# Side-chain replacements in a nanobody directed at ClpS

The target was the bacterial ATP-dependent Clp protease adapter protein ClpS.

Target sequence: MSEDDKSPRRIKPDRDGQTAVLDRPKLKRPPLYKVILLNDDYTTQEFVVLILRKFFQKNMEQSIELMRAVHNTGRGVAGVYPYDIAVTKVKQVENLAQQFEMPLRLTIEAE

Starting nanobody, numbered sequentially along the chain: QVQLQESGGGSVQPGGSLTLSCAASGYDVGPPVMGWFRQAPGKENEGVAAISTVFGTTTYADSVKGRFTISRDNAKDTVYLRMNSLKPEDTAIYYCASSVAGGRRAESFNYWGQGTQVTVSS

Here is the predicted structure of the unmutated complex.
Amino acid sequence: MSEDDKSPRRIKPDRDGQTAVLDRPKLKRPPLYKVILLNDDYTTQEFVVLILRKFFQKNMEQSIELMRAVHNTGRGVAGVYPYDIAVTKVKQVENLAQQFEMPLRLTIEAE
Amino acid sequence: QVQLQESGGGSVQPGGSLTLSCAASGYDVGPPVMGWFRQAPGKENEGVAAISTVFGTTTYADSVKGRFTISRDNAKDTVYLRMNSLKPEDTAIYYCASSVAGGRRAESFNYWGQGTQVTVSS
Repeated sequence: MSEDDKSPRRIKPDRDGQTAVLDRPKLKRPPLYKVILLNDDYTTQEFVVLILRKFFQKNMEQSIELMRAVHNTGRGVAGVYPYDIAVTKVKQVENLAQQFEMPLRLTIEAE
Repeated sequence: QVQLQESGGGSVQPGGSLTLSCAASGYDVGPPVMGWFRQAPGKENEGVAAISTVFGTTTYADSVKGRFTISRDNAKDTVYLRMNSLKPEDTAIYYCASSVAGGRRAESFNYWGQGTQVTVSS
């Protein structure tokens, strides 16, 4: 890709919302990032469920399932977001964890 | 902001029963552990019962096992303490409390109600 723009672009990109031509090579969806919970031996199971419900829009059953997956495998994906939102979620969780002396760690990975 | 509202306290004869309730409000996600503590005159604060709103598991002080039952209504963010076979030794101010981090020791409880008096006397 080239390239180049083949269309001598007209400066009216606004004239066409041409979905049929959205195959143009310059169209991209925004990059997304996984927010990853890491297991530890000291954060309570209830705290993990709380943060999943409070910050990641998981219901109770989803939160318990993910909490158990983190415990059993060492890590789990809490959600997938644009970068700024992912960073905000991590900050919110880490601030709450520090307030309650939980050593919970989160990381962000490109999807 | 976060509030805990107790109700159901009062006076009863020994052997009687009371049910306390505690409604939690001001949380965007309900607290993962709720519990009851009590303080009798001249004594230290004592944990009575706690329940996980996540797992439903309960803990009780030895002095109340078999007589007291903690239960929950998650749809209303409310817990109950059913107290049967009450003794004069159960006379105290009973406090509802909630733990954001899920601990069950007194220092892990972050929000406290104002207390409700329970008096057991003949």

All structures and binding outcomes described here were predicted by computation, and none was measured.

## Trial 1: V29I, G30E and V100I

In the binder's CDR1, Val29 lay against target Leu50, Arg53 and Lys54, while Gly30 grazed Leu50 and Arg53. Val100 in CDR3 rested on target Phe100. Applied together, V29I, G30E and V100I yielded a tighter predicted binder, which replaced the starting design as the reference for comparison.

Both isoleucines kept the valines' partners, and Glu30 only brushed Leu50. The larger hydrocarbon side chains may have packed more fully, but no single replacement could be credited.

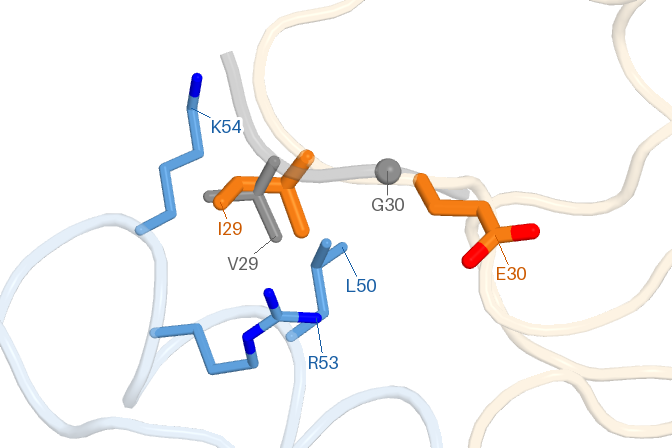
V29I and G30E beside target Leu50, Arg53 and Lys54, with old side chains in gray, new ones in orange and target residues in blue. Dashes in these pictures mark polar contacts in a single prediction; the description keeps to bonds found in a majority of the models.

## Trial 2: I29D, P32Y and V54F

Binder Ile29 contacted target Leu50, Arg53 and Lys54, Pro32 contacted Glu46 and Leu50, and Val54 in CDR2 contacted Glu46, Val49 and Ile64. With I29D, P32Y and V54F, predicted binding went down sharply.

No reliable complex emerged. A charge at a packing position or either bulky ring could have been responsible.

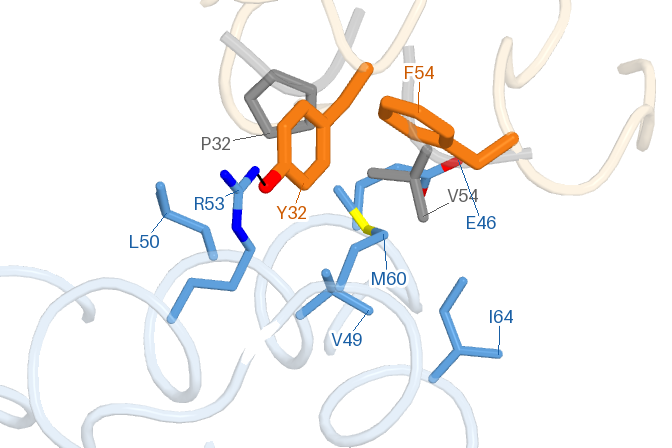
P32Y and V54F with target Glu46, Val49, Leu50, Arg53, Met60 and Ile64.

## Trial 3: D28G, I29F and N110S

Binder Asp28 formed a salt bridge with target Lys54, next to Ile29 and its Leu50, Arg53 and Lys54 contacts. Asn110 in CDR3 lay on target Phe100. Introducing D28G, I29F and N110S brought a decline in predicted binding.

Gly28 made no lasting contact, Phe29 retained only Leu50 and Lys54, and Ser110 scarcely reached Phe100. Binder Val33 also left target Glu46. These losses apparently outweighed a new salt bridge from binder Glu30 to target Arg53.

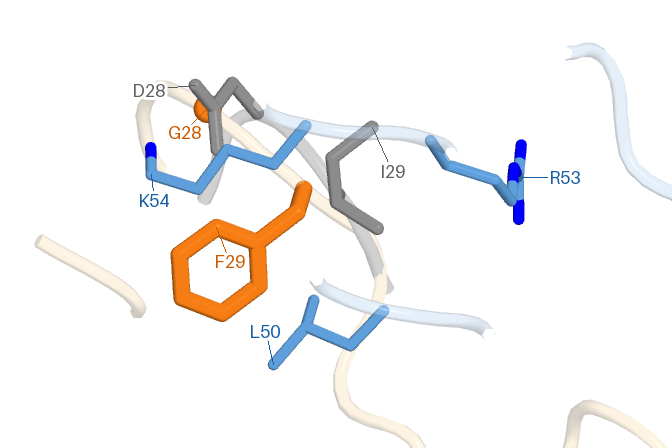
I29F and D28G with target Leu50, Arg53 and Lys54.

## Trial 4: P32K, S52H and V54L

Binder Ser52 in CDR2 hydrogen-bonded to target Glu46, which Pro32 and Val54 also touched. The calculations indicated that P32K, S52H and V54L strongly disfavored complex formation.

The binder could not be placed with confidence. Three larger side chains around one glutamate may have crowded it.

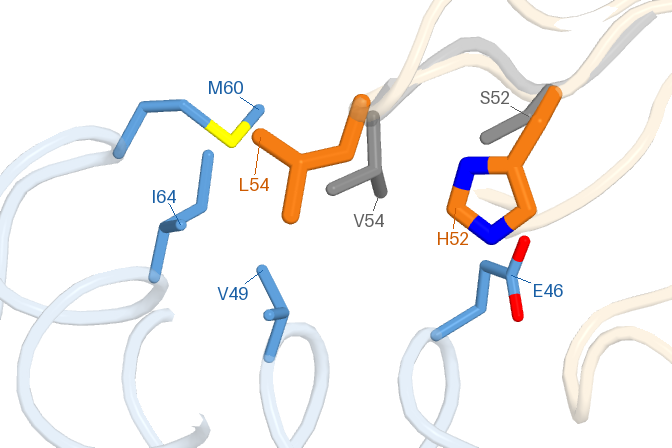
V54L and S52H, laid onto the earlier design's pose, with target Glu46, Val49, Met60 and Ile64.

## Trial 5: I29V, V54L and I100D

Binder Ile29 and Val54 lay along the target helix bearing Val49 and Leu50, and Ile100 rested on target Phe100. The predicted outcome for I29V, V54L and I100D, relative to the reference, was a large loss.

The pose was again uncertain. Aspartate is a poor partner for an aromatic face, although its effect could not be separated from the other two.

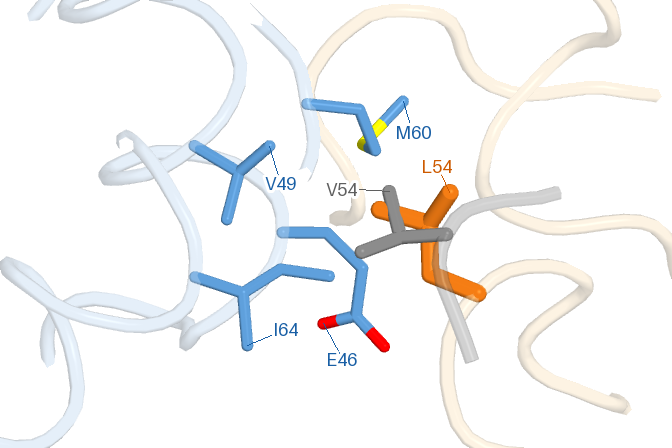
V54L with target Glu46, Val49, Met60 and Ile64.

## Trial 6: G102Y

Gly102 in the binder's CDR3 lightly touched target Thr44 and Glu46. G102Y yielded a much looser predicted binder.

No dependable pose was found. The site may have lacked room for a ring, or the loop may have needed glycine's backbone freedom.

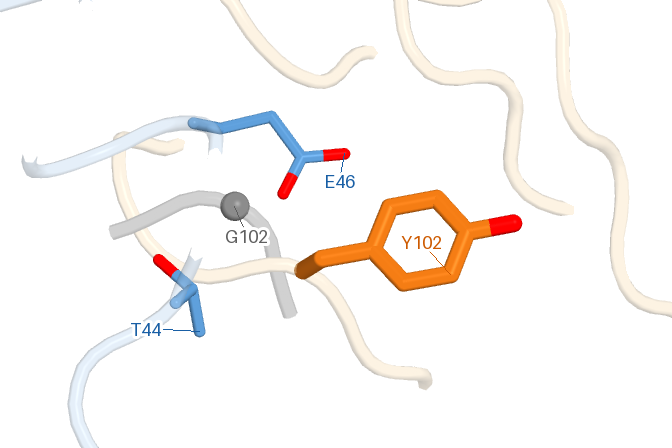
G102Y with target Thr44 and Glu46.

## Trial 7: D28Y

Binder Asp28 paired with target Lys54. Under D28Y, predicted binding went down.

Tyr28 found no steady partner. Because this replacement was made alone, it suggested that the charge pair mattered and that a neutral ring could not substitute.

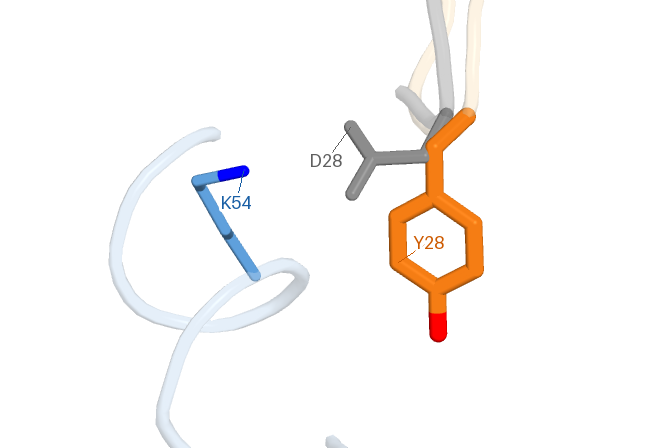
D28Y with target Lys54.

## Trial 8: P32N

Binder Pro32 sat against target Glu46 and Leu50. Introducing P32N produced a steep decline in predicted binding.

The model gave no trustworthy arrangement. A polar amide may have been costly to bury beside Leu50, although a change in loop shape was also possible.

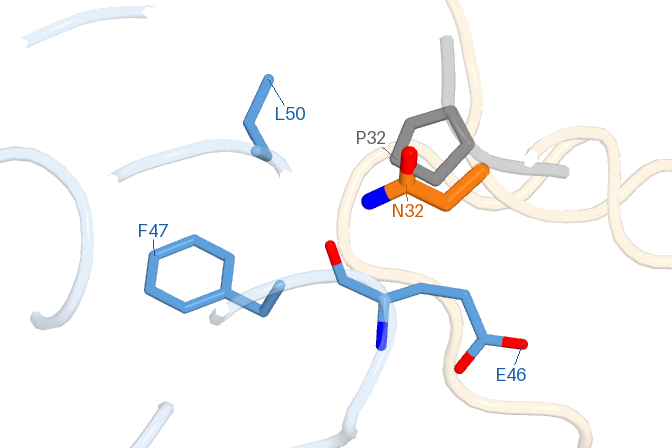
P32N with target Glu46, Phe47 and Leu50.

## Trial 9: P32A

The same binder proline, touching target Glu46 and Leu50, was changed to alanine. The calculations indicated that P32A strongly favored complex formation, and this design became the reference.

Ala32 touched only Glu46, but its neighbors rearranged. Binder Asp28 gained a backbone hydrogen bond with target Lys54, Ile29 exchanged target Arg53 for Leu96, and Glu30 formed a salt bridge with Arg53. Binder Val33 and Ala101 lost contact with target Glu46 and Phe100, respectively. A small residue without proline's ring probably let CDR1 settle more favorably against the helix.

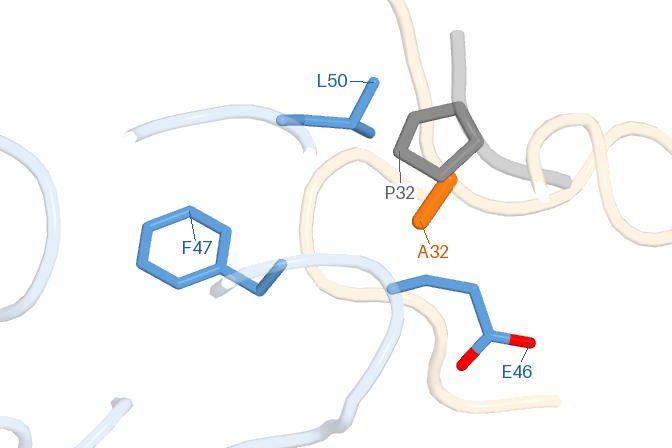
P32A with target Glu46, Phe47 and Leu50.

## Trial 10: V54I

Binder Val54 now fitted among target Glu46, Val49, Leu50 and Ile64. Against the new reference, the computed outcome for V54I was a large loss.

Ile54 kept only Glu46 and Val49. Binder Asp28 lost both bonds to target Lys54 and Ile29 left Leu96, although Ala101 regained target Phe100. One extra carbon seemed enough to shift the binder and disturb CDR1.

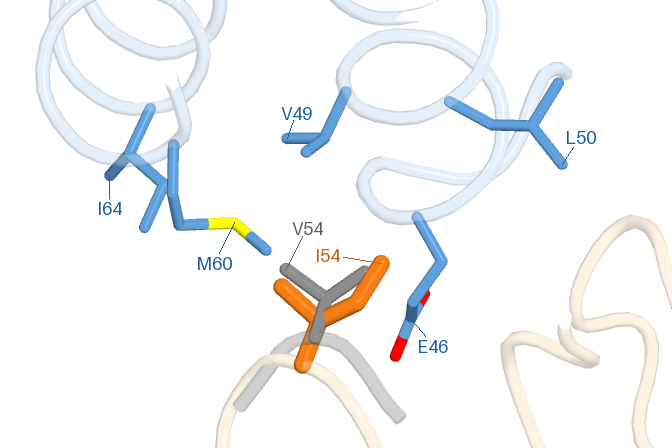
V54I with target Glu46, Val49, Leu50, Met60 and Ile64.

## Trial 11: V54L

Leucine was next placed alone at binder Val54, amid the same four target residues. V54L yielded a far looser predicted binder.

Leu54 likewise missed Leu50 and Ile64. The binder's Asp28 backbone bond and Glu30 salt bridge disappeared, while Ala101 returned to target Phe100. The similar results for two differently branched isomers suggested that size was the limit.

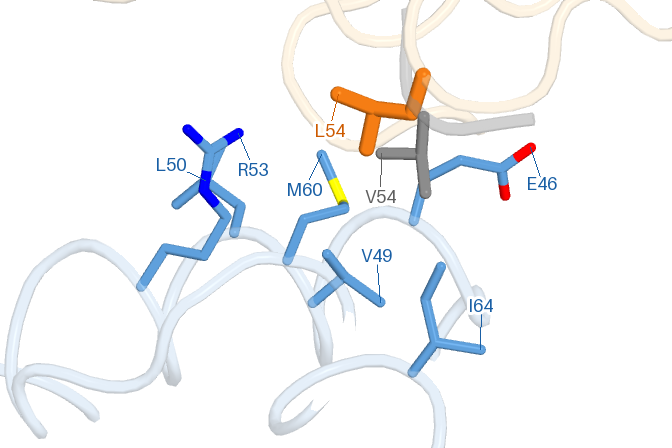
V54L with target Glu46, Val49, Leu50, Arg53, Met60 and Ile64.

## Trial 12: Y111I

Tyr111 in the binder's CDR3 only skimmed target Phe100. With Y111I, predicted binding fell greatly.

Ile111 had no persistent contact, and binder Ala101 picked up Phe100. These small changes did not explain the loss; the tyrosine may have supported the loop's shape.

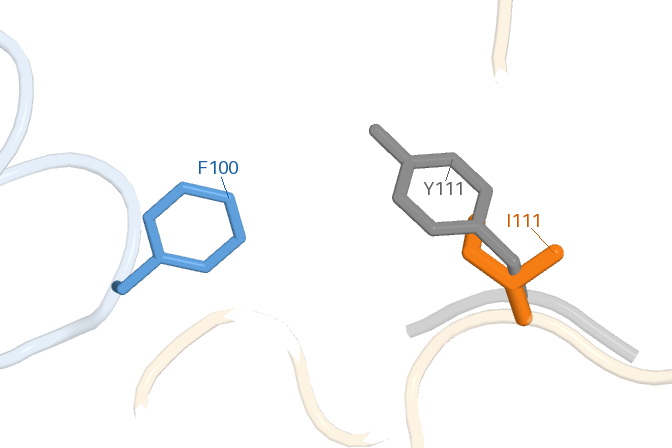
Y111I with target Phe100.

## Trial 13: F55R

Phe55 in the binder's CDR2 covered target Gln45, Glu46, Ile64 and Met67. Introducing F55R gave a marked decline in predicted binding.

Arg55 retained only Ile64 and lay near target Arg68. Binder Asp28 and Ile29 both lost target Lys54, despite added contacts from binder Val33, Ser52 and Ala101. Lost aromatic packing and repulsion between the arginines probably both contributed.

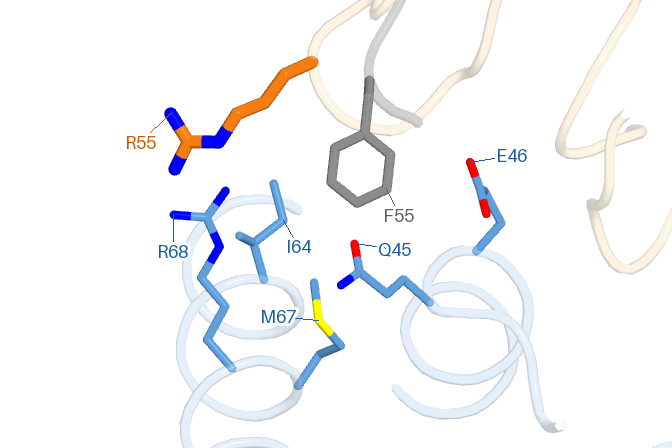
F55R with target Gln45, Glu46, Ile64, Met67 and Arg68.

## Trial 14: I29L, A32P and G103Y

Binder Ile29 touched target Leu50, Lys54 and Leu96, Ala32 touched Glu46, and Gly103 in CDR3 had no regular partner. The calculations indicated that I29L, A32P and G103Y strongly disfavored the complex.

Tyr103 hydrogen-bonded to the backbone of target Tyr42 and lay against Thr44 and Met102, and Pro32 recovered Leu50. However, Leu29 traded Leu96 for Arg53, the binder's Asp28 backbone bond and Glu30 salt bridge vanished, and Val54 left Leu50. This largely reversed the gains of P32A, making proline a plausible cause and leaving the tyrosine's own effect unknown.

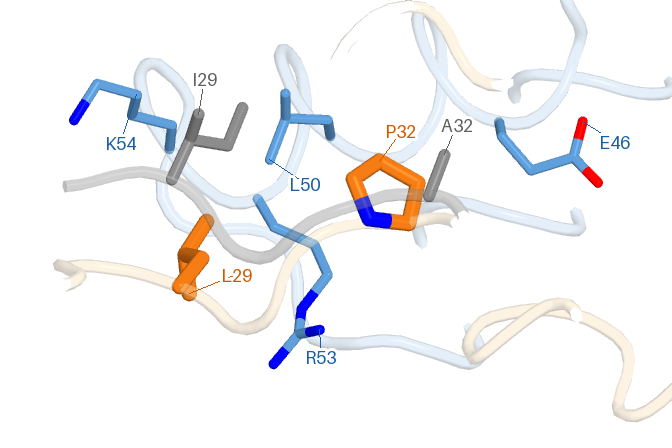
I29L and A32P, with the old binder laid onto the new pose, beside target Glu46, Leu50, Arg53 and Lys54.

## Trial 15: A32M

Binder Ala32 contacted only target Glu46. The predicted outcome for A32M was a heavy loss relative to the reference.

Met32 added target Leu50 and binder Ala101 reached Phe100, but Asp28 lost both bonds to target Lys54 and Ile29 lost Leu96. The long side chain probably propped CDR1 away, so hydrophobicity alone did not suit this position.

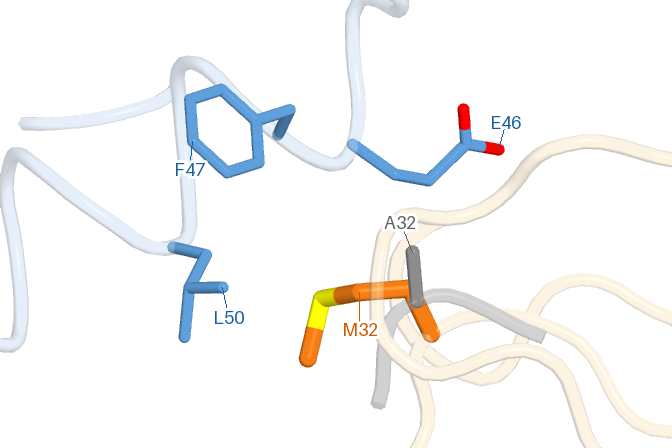
A32M with target Glu46, Phe47 and Leu50.

## Trial 16: D28T

Binder Asp28 held target Lys54 through a salt bridge and a backbone hydrogen bond. D28T yielded a much weaker predicted binder.

Thr28 made no stable contact, binder Glu30 lost target Arg53, and Val54 lost Ile64. Like glycine and tyrosine, threonine lacked the negative charge that appeared to anchor this loop.

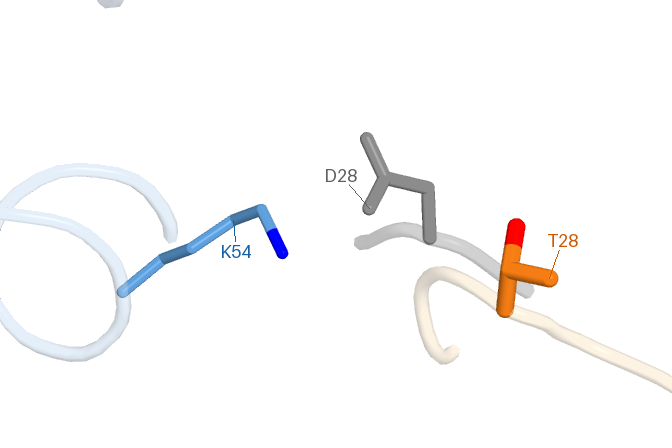
D28T with target Lys54.

## Trial 17: P31F

Pro31 in the binder's CDR1 made only glancing contact with target Leu50. Under P31F, predicted binding dropped steeply.

Phe31 reached Leu50 no better, while binder Asp28 lost its salt bridge and Ile29 left Leu50. This proline may have served to hold its neighbors in position.

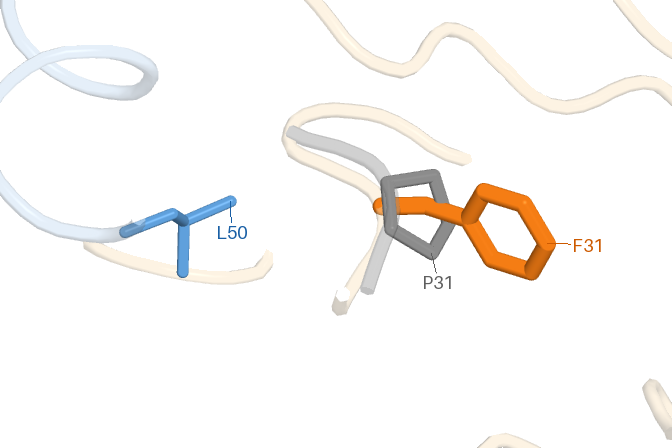
P31F with target Leu50.

## Trial 18: A101G

Ala101 in the binder's CDR3 made a backbone hydrogen bond to target Thr44 and touched Phe47 and Met102. Introducing A101G brought an improvement in predicted binding, and the replacement was kept.

Gly101 preserved the hydrogen bond but gave up the packing. Binder Ser52 now nestled against target Glu46, and Tyr111 against Phe100. Removing the methyl group may have allowed closer seating.

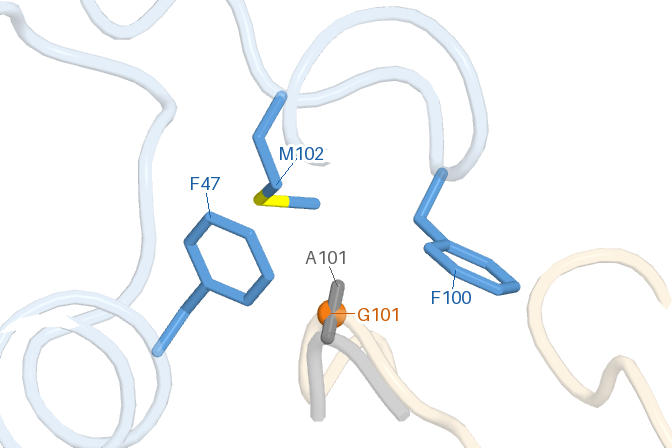
A101G with target Phe47, Phe100 and Met102.

## The resulting design and the preferences of ClpS

The best design carried V29I, G30E, P32A, V100I and A101G. It was predicted to bind far better than the starting nanobody, through a confidently modelled interface.

Final sequence: QVQLQESGGGSVQPGGSLTLSCAASGYDIEPAVMGWFRQAPGKENEGVAAISTVFGTTTYADSVKGRFTISRDNAKDTVYLRMNSLKPEDTAIYYCASSIGGGRRAESFNYWGQGTQVTVSS

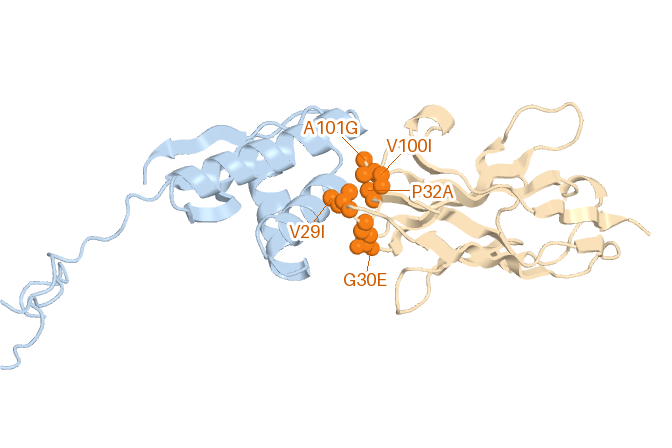
The whole final complex, with the target in pale blue, the binder in pale orange and side chains differing from the start as orange spheres.

In CDR1, the predictions favored Asp28 opposite target Lys54, with Ile29 against target Leu50, Ile51, Lys54 and Leu96. Glu30 paired with target Arg53, although it was never tested alone. Pro31 was preferred to phenylalanine, and position 32 did best with a small alanine.

In CDR2, they favored Ser52 hydrogen-bonded to target Glu46, a compact Val54 among Glu46, Val49, Leu50 and Ile64, and aromatic Phe55 over Gln45, Glu46, Ile64 and Met67. In CDR3, the preferred design gathered Ile100, Asn110 and Tyr111 around target Phe100, with Gly101 bonding through its backbone to Thr44.

The predictions argued against added bulk at binder positions 32, 54 and 102, removal of the charge at 28, a positive charge near target Arg68, and loss of the ring at 111. Overall, they favored small side chains where the loops approached ClpS closely, so that the surrounding charge pairs and hydrophobic contacts could form together.